# A nanobody against a RelE family toxin

The surface this nanobody covers is mostly helical, with charged side chains beside a hydrophobic patch that extends onto a strand. It belongs to a type II toxin-antitoxin system RelE family toxin from Roseobacteraceae.

Target sequence: MKFEILFRSAAMKQFQALSKTDQRLVAAKIDKLGEDASPAGSKKLKGHDSLWRIRSGSLRVVYLQPDSEGRIFILKIGNRGRIYRNL

Starting nanobody: QVQLAETGGGLVQPGGARTLSCAASESVTKFLYLGWYRQAPGKPRELVAEIIRRIGTQYGDSLKGRFTISRDNAANTVNLQMNNLAPEDTALYYCNAEAHTDGRFYDYWGQGTQVTVSS

Predicted structure:
């Protein structure tokens, strides 16, 4: 099963601001979402329909489960302490 | 063993254009990262452009707009279009591919192709 990955502009900027090492690790995790929208270690966020997150070390990637057209939207990338604000 | 072969280097006048091509011995769709780096004499190797699978492209500082990376799945190549070349762009250009398999990253590099911009 394959999904298309789309980024909100803020999430792409957050990705681009990561260190090279962090980008590689996060990129591998996001790429895996294209094959599995609920990979091992993923978690549904309380109080939000379809809102999930995956981890990469101290970083979190917040995304939506696939829509009816098989698209996964990456909403935010950041450290766990701040990433859940303004959801 | 993945092998990468660059073509398209050579001498270019300032303001000119050039397309570099990199042929891969395995399908280019299998790499998480696929792109180009360059190294001028006495300087560290630097990112020119890369395609990150399912995510998008990234460019080295101030290169977006002049340089464009693309992937040709049918030809099994990654290509770099370079426009408005200046002497500062003189460097050895390397094709790079990175795979992520079984939790490990594997890096592959070409031999490089020289681009020289003369005044």
């Amino acid at each position: 099963m394959k999904f298309e990955i789309l980024f909100r502009s803020a999430a792409m900027k957050q990705f681009q601001a990561l260190s090279k090492t962090d980008q590689r690790l996060v990129a591998a995790k996001i790429d895996k979402l294209g094959e599995d929208a609920s990979p091992a270690g993923s978690k549904k966020l309380k109080g939000h329909d379809s809102l999930w997150r995956i981890r990469s070390g101290s970083l979190r990637v917040v995304y939506l489960q696939p829509d009816s057209e098989g698209r996964i939207f990456i909403l935010k990338i950041g450290n766990r302490g701040r990433i859940y604000r303004n959801l | 063993q993945v092998q990468l072969a660059e073509t398209g280097g050579g001498l270019v006048q300032p303001g000119g254009a050039r397309t570099l091509s990199c042929a891969a011995s395995e399908s280019v769709t299998k790499f998480l990262y696929l792109g180009w780096y360059r190294q001028a004499p006495g300087k560290p190797r630097e990112l020119v452009a890369e395609i990150i699978r399912r995510i998008g492209t990234q460019y080295g500082d101030s290169l977006k707009g002049r340089f464009t990376i693309s992937r040709d799945n049918a030809a099994n190549t990654v290509n770099l279009q370079m426009n408005n070349l200046a002497p500062e762009d003189t460097a050895l250009y390397y094709c790079n591919a990175e795979a992520h398999t079984d939790g490990r990253f594997y890096d592959y590099w070409g031999q490089g192709t020289q681009v020289t911009v003369s005044s």

All structures and binding effects here are computed, and none is an experimental measurement. Numbering runs sequentially along each chain, without an antibody numbering scheme. Each variant mutates the incumbent, the best binder so far, and is compared with it.

## Variant 1

Q: With Arg54Ser and Ile55Val, does the binder become less sticky toward the target?

A: Yes, it is predicted to be less sticky. In the incumbent's CDR2, Arg54 forms salt bridges with target Asp31 and Glu35, while Ile55 rests against target Phe7, Phe15, Ala27 and Ile30. The shorter pair yields no reliable pose, and either mutation could be responsible.

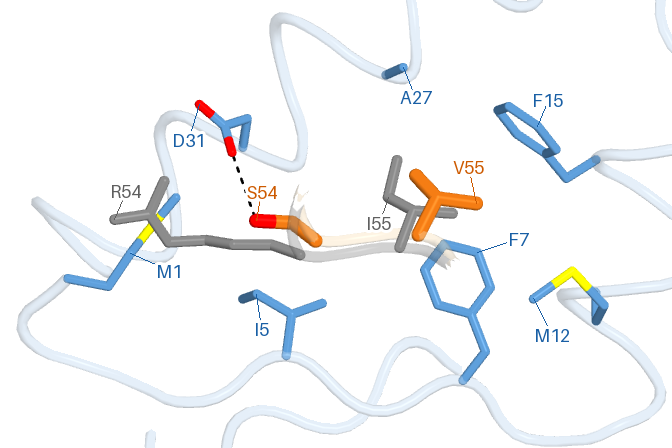
Arg54Ser and Ile55Val near target Phe7, Phe15 and Asp31, with old side chains gray, new ones orange and target residues blue. Dashes in these pictures mark polar contacts in a single prediction; the text counts only contacts that most of the models share.

## Variant 2

Q: Is the Glu98Ile, His100Tyr variant going to bind worse?

A: No, the prediction is far better. In CDR3, Ile98 gives up glutamate's salt bridge to target Arg24 but still touches it, and binder Asp107 takes over the bridge. Tyr100 lies against target Ala28, as histidine did. The credit cannot be divided, and both mutations enter the new incumbent.

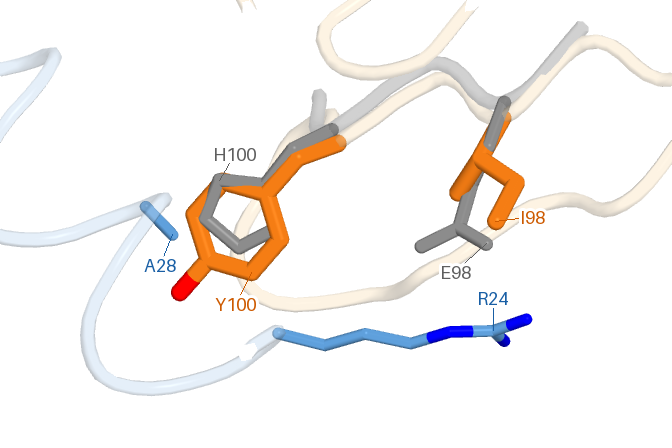
Glu98Ile and His100Tyr beside target Arg24 and Ala28.

## Variant 3

Q: What happens to binding with Arg54Lys and Phe105Leu?

A: Predicted binding drops sharply. Lys54 keeps the salt bridge to target Asp31 but loses Glu35. In CDR3, Phe105 covers target Arg24, Leu25 and Ala28, whereas leucine reaches only Leu25. Arginine's broad charged tip and phenylalanine's flat ring may both matter.

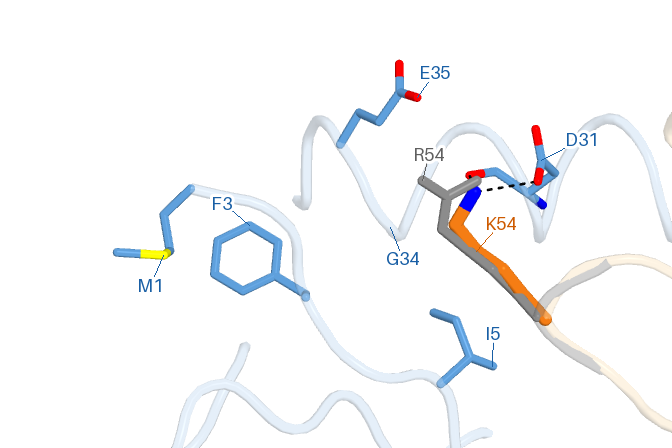
Arg54Lys near target Ile5, Asp31 and Glu35.

## Variant 4

Q: Is Ile98Thr likely to harm binding?

A: No, it is predicted to help. Threonine only grazes target Arg24, where isoleucine pressed against it, and binder Tyr33 gains a hydrogen bond to target Gln23. A small polar residue may sit more comfortably beside the charged arginine. This variant becomes the incumbent.

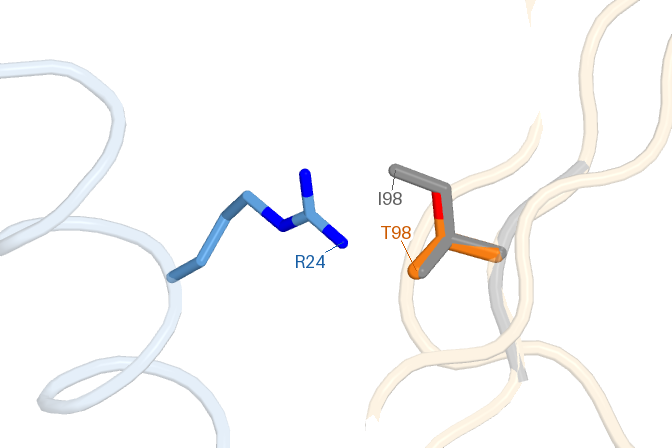
Ile98Thr beside target Arg24.

## Variant 5

Q: Do Tyr33Glu and Ile55Val make the binder less sticky?

A: Yes, much less sticky in the model. In CDR1, Glu33 forms salt bridges with target Lys20 and Arg24, but gives up tyrosine's bond to Gln23 and its packing against Arg24 and Ala27. Val55 no longer reaches target Ile30. The new charge pairs apparently cannot offset the combined losses.

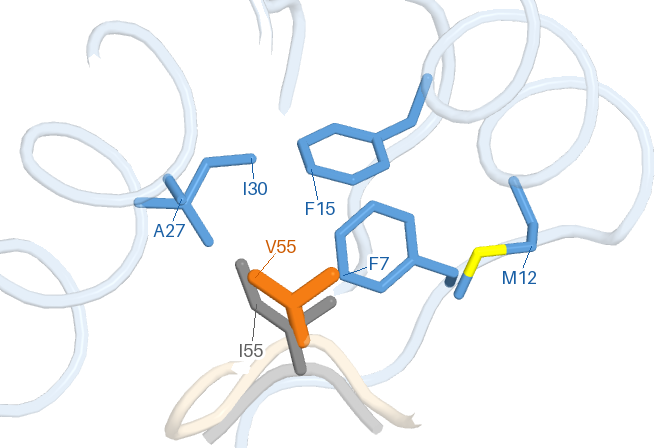
Ile55Val among target Phe7, Phe15, Ala27 and Ile30.

## Variant 6

Q: Will the Phe105Gln, Asp107Trp variant bind worse?

A: Yes, far worse by prediction. Gln105 loses target Leu25 and only brushes Arg24, while Trp107 trades the Arg24 salt bridge for packing. Binder Glu50 and Thr98 pick up polar contacts with that arginine, seemingly too little compensation, and binder Tyr33 loses its hydrogen bond.

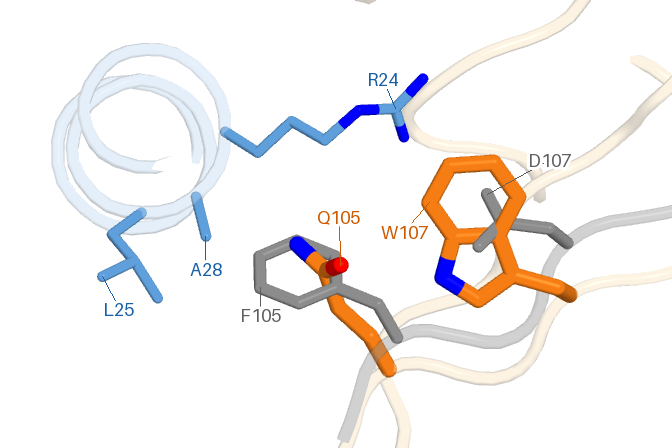
Phe105Gln and Asp107Trp near target Arg24, Leu25 and Ala28.

## Variant 7

Q: How does binding respond to Arg53His?

A: Computed binding decreases. This CDR2 position still touches target Asp31, but a hydrogen bond replaces the salt bridge. Histidine is mostly uncharged at neutral pH, so the aspartate probably prefers a fully positive partner.

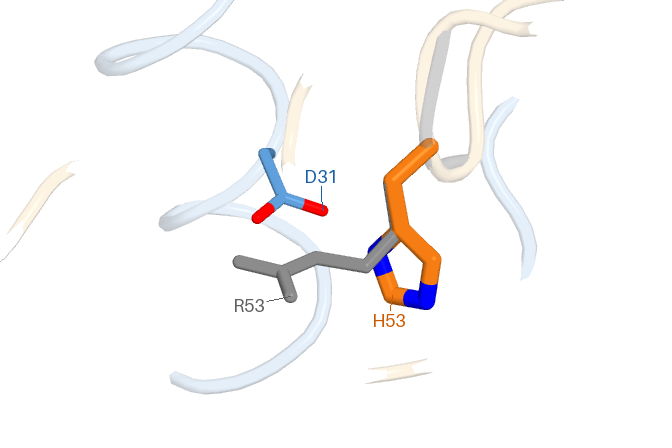
Arg53His beside target Asp31.

## Variant 8

Q: Are Arg54Gly and Ile55Val likely to be harmful?

A: Yes, the model expects harm. Glycine has no side chain to bridge to target Asp31 and Glu35. Val55 shifts toward target Met12, leaving Ala27 and Ile30, and binder Tyr33 loses target Gln23 and Ala27. Together the mutations appear to loosen the fit along the helix.

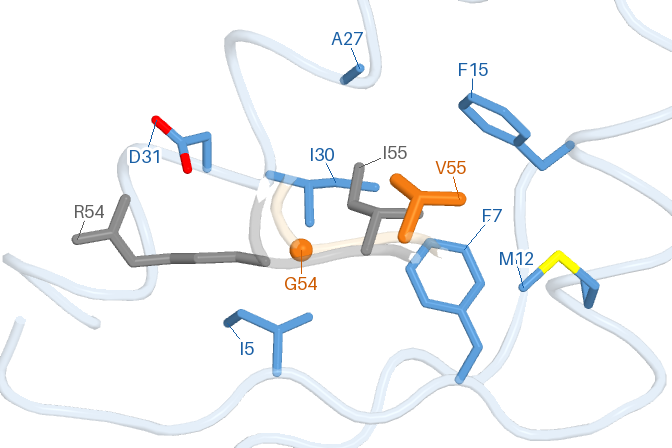
Arg54Gly and Ile55Val near target Phe7, Met12, Phe15 and Asp31.

## Variant 9

Q: With Arg54Gly and Phe105Ala, is the binder less sticky?

A: Yes, it is predicted to be much less sticky, and no dependable pose emerges. The mutations remove both the arginine that pairs with target Asp31 and Glu35 and the ring that covers target Arg24 and Leu25, plausibly stripping anchors from CDR2 and CDR3 at once.

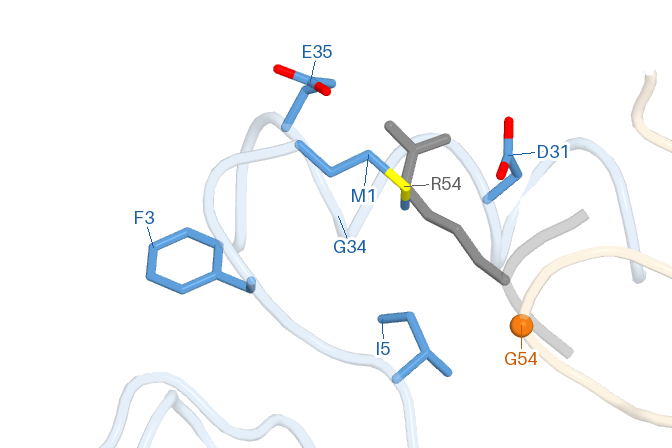
Arg54Gly near target Ile5, Asp31 and Glu35.

## Variant 10

Q: Is the Tyr33Ser variant going to bind worse?

A: Yes, worse in the model. Tyrosine touches target Gln23, Arg24 and Ala27, but serine makes no lasting contact, and neighbouring binder Leu32 also loses Ala27. Serine keeps a hydroxyl yet seems too short to fill the space.

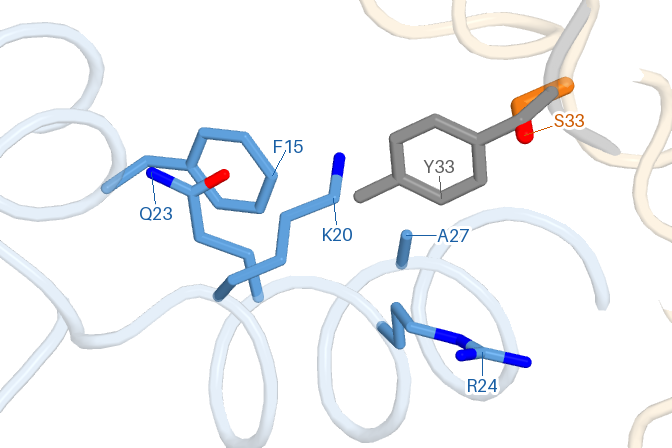
Tyr33Ser near target Gln23, Arg24 and Ala27.

## Variant 11

Q: What do Glu50Asn and Asp107Tyr do to binding?

A: Predicted binding falls steeply. In CDR2, Asn50 loses glutamate's salt bridge to target Lys20. Tyr107 leans against target Arg24 without balancing its charge, and binder Tyr33 loses its hydrogen bond. This basic stretch probably favors acidic partners, though the mutations' separate costs are unknown.

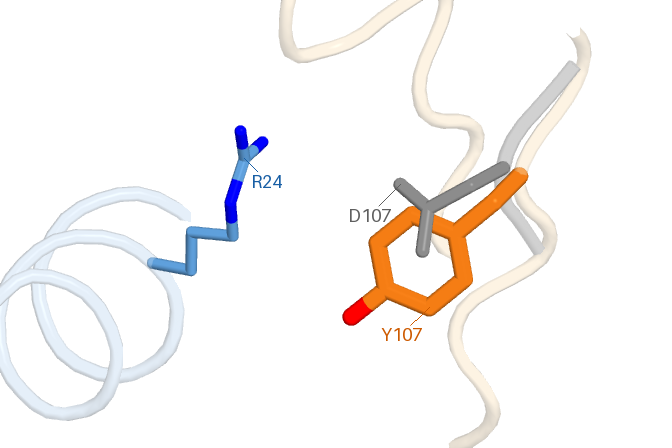
Asp107Tyr beside target Arg24.

## Variant 12

Q: Is Ile52His likely to hurt binding?

A: Yes, the predicted harm is large. In CDR2, isoleucine sits against target Phe15. Histidine instead touches target Ala27 and Asp31, hydrogen bonding to the Ala27 backbone. Binder Leu32 loses Ala27, and binder Tyr33 loses its bond to Gln23. The polar ring seems to abandon a useful hydrophobic contact and disturb its neighbours.

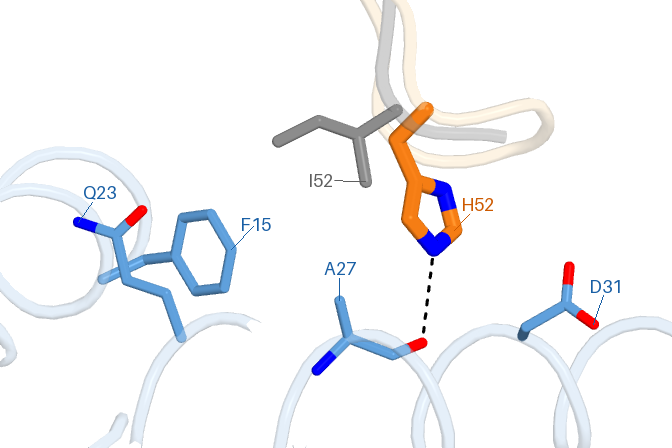
Ile52His near target Phe15, Ala27 and Asp31.

## Variant 13

Q: Does Tyr33Phe make the binder less sticky?

A: No, it is predicted to be about equally sticky. Phenylalanine loses the hydrogen bond to target Gln23, keeps Arg24 and Ala27, and adds contact with Lys20. The ring therefore seems more important than the hydroxyl. The incumbent keeps Tyr33.

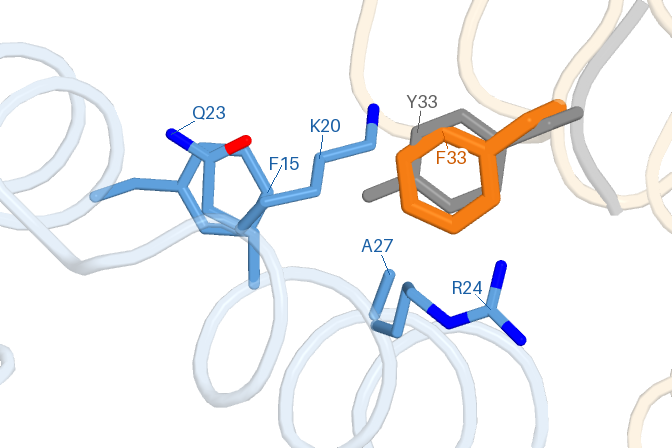
Tyr33Phe near target Lys20, Gln23, Arg24 and Ala27.

## Variant 14

Q: Will the Tyr100Phe, Phe105Tyr variant bind worse?

A: Yes, the prediction is far worse. Phe100 still touches target Ala28. Tyr105 keeps target Arg24 and Leu25 and adds a hydrogen bond to the Arg24 backbone, while binder Tyr33 loses its bond to Gln23. These modest contact changes do not explain so large a drop.

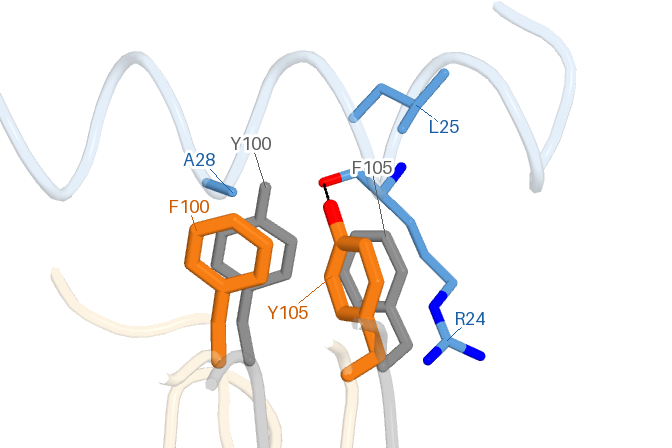
Tyr100Phe and Phe105Tyr near target Arg24, Leu25 and Ala28.

## Variant 15

Q: What happens to binding with Asp107Ala?

A: Modelled binding decreases. Alanine loses the salt bridge to target Arg24 and makes no stable contact in its place, and the hydrogen bond from binder Tyr33 goes too. With only one mutation present, this is direct support for an acid at position 107.

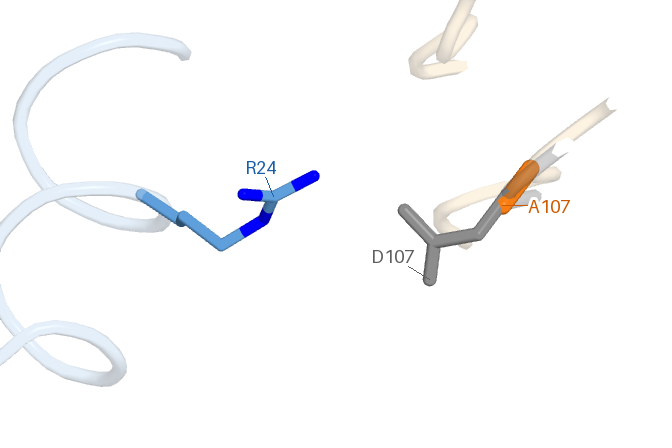
Asp107Ala beside target Arg24.

## Variant 16

Q: Is Ile55Asp likely to be harmful?

A: Yes, severely so by prediction, and the model finds no trustworthy pose. Isoleucine nestles among target Phe7, Phe15, Ala27 and Ile30. Aspartate there would have to shed water and bury its charge in a nonpolar patch, a likely reason for the loss.

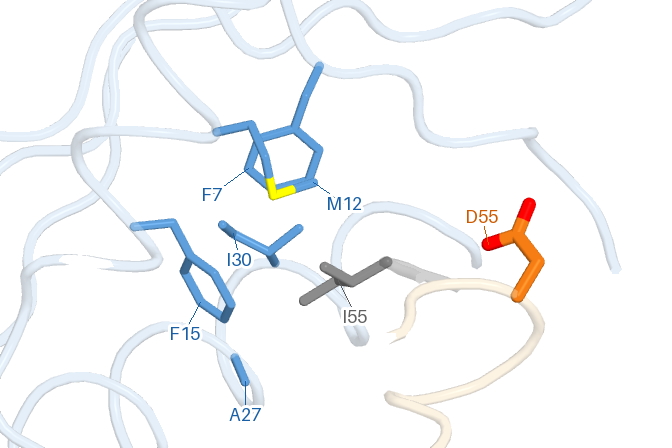
Ile55Asp, laid onto the incumbent's pose, among target Phe7, Phe15, Ala27 and Ile30.

## Variant 17

Q: With Tyr33Trp, does the binder become less sticky?

A: Yes, the model finds it less sticky. Tryptophan still touches target Gln23, Arg24 and Ala27, but without the hydrogen bond. Since phenylalanine loses that bond harmlessly, the bulkier ring system is the likelier problem.

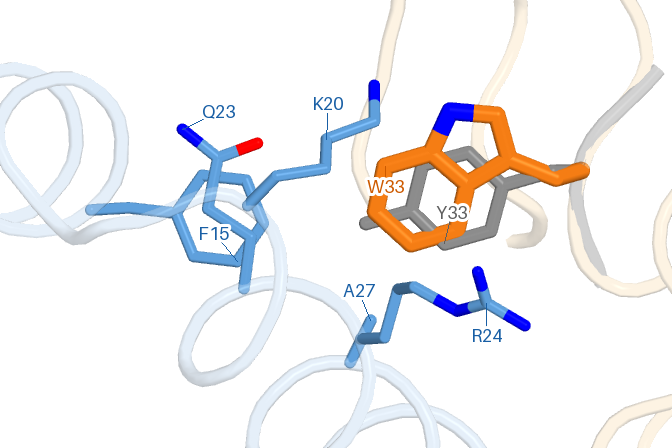
Tyr33Trp near target Gln23, Arg24 and Ala27.

## Variant 18

Q: Is the Arg54Met, Thr98Gln variant going to bind worse?

A: Yes, it is predicted to bind worse. Met54 touches target Ile5 and Asp31 but cannot form arginine's salt bridges. Gln98 gains a hydrogen bond to target Arg24, which threonine only skims, while binder Tyr33 loses its bond and binder Arg53 its packing against target Asp31. The missing charge is a plausible cause, though not isolated.

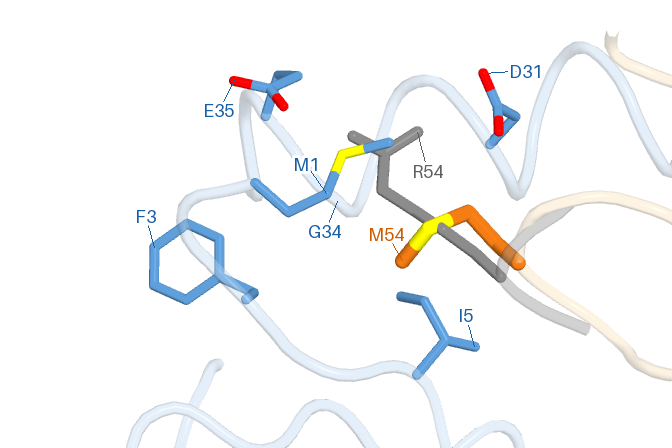
Arg54Met near target Ile5, Asp31 and Glu35.

## What this target wants from a binder

The best design overall is variant 4, which differs from the start by Glu98Thr and His100Tyr. It has a confidently modelled interface and is predicted to bind far better.

Final nanobody: QVQLAETGGGLVQPGGARTLSCAASESVTKFLYLGWYRQAPGKPRELVAEIIRRIGTQYGDSLKGRFTISRDNAANTVNLQMNNLAPEDTALYYCNATAYTDGRFYDYWGQGTQVTVSS

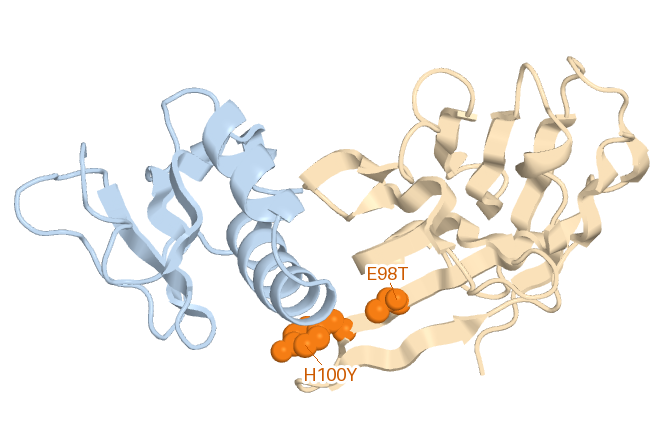
The whole final complex, with the target pale blue, the binder pale orange and side chains that differ from the start as orange spheres.

The predictions favor hydrophobic side chains at binder positions 52 and 55, where isoleucines meet the patch around target Phe15. They also favor complementary charges on either side: Arg53 and Arg54 facing target Asp31 and Glu35, and Asp107 and Glu50 facing target Arg24 and Lys20, respectively.

Along the helix, the model prefers tyrosine or phenylalanine at binder position 33, a small polar threonine at 98, and the rings of Tyr100 and Phe105 over target Ala28 and Leu25. Positions 50, 54, 100 and 105 change only alongside other mutations, so their individual roles are less certain.

The predictions argue against putting polar or charged groups at 52 or 55, neutralizing the salt-bridging residues of the final design, and making position 33 much smaller or larger. A new hydrogen bond or salt bridge is no guarantee of better predicted binding when it comes at the cost of existing packing.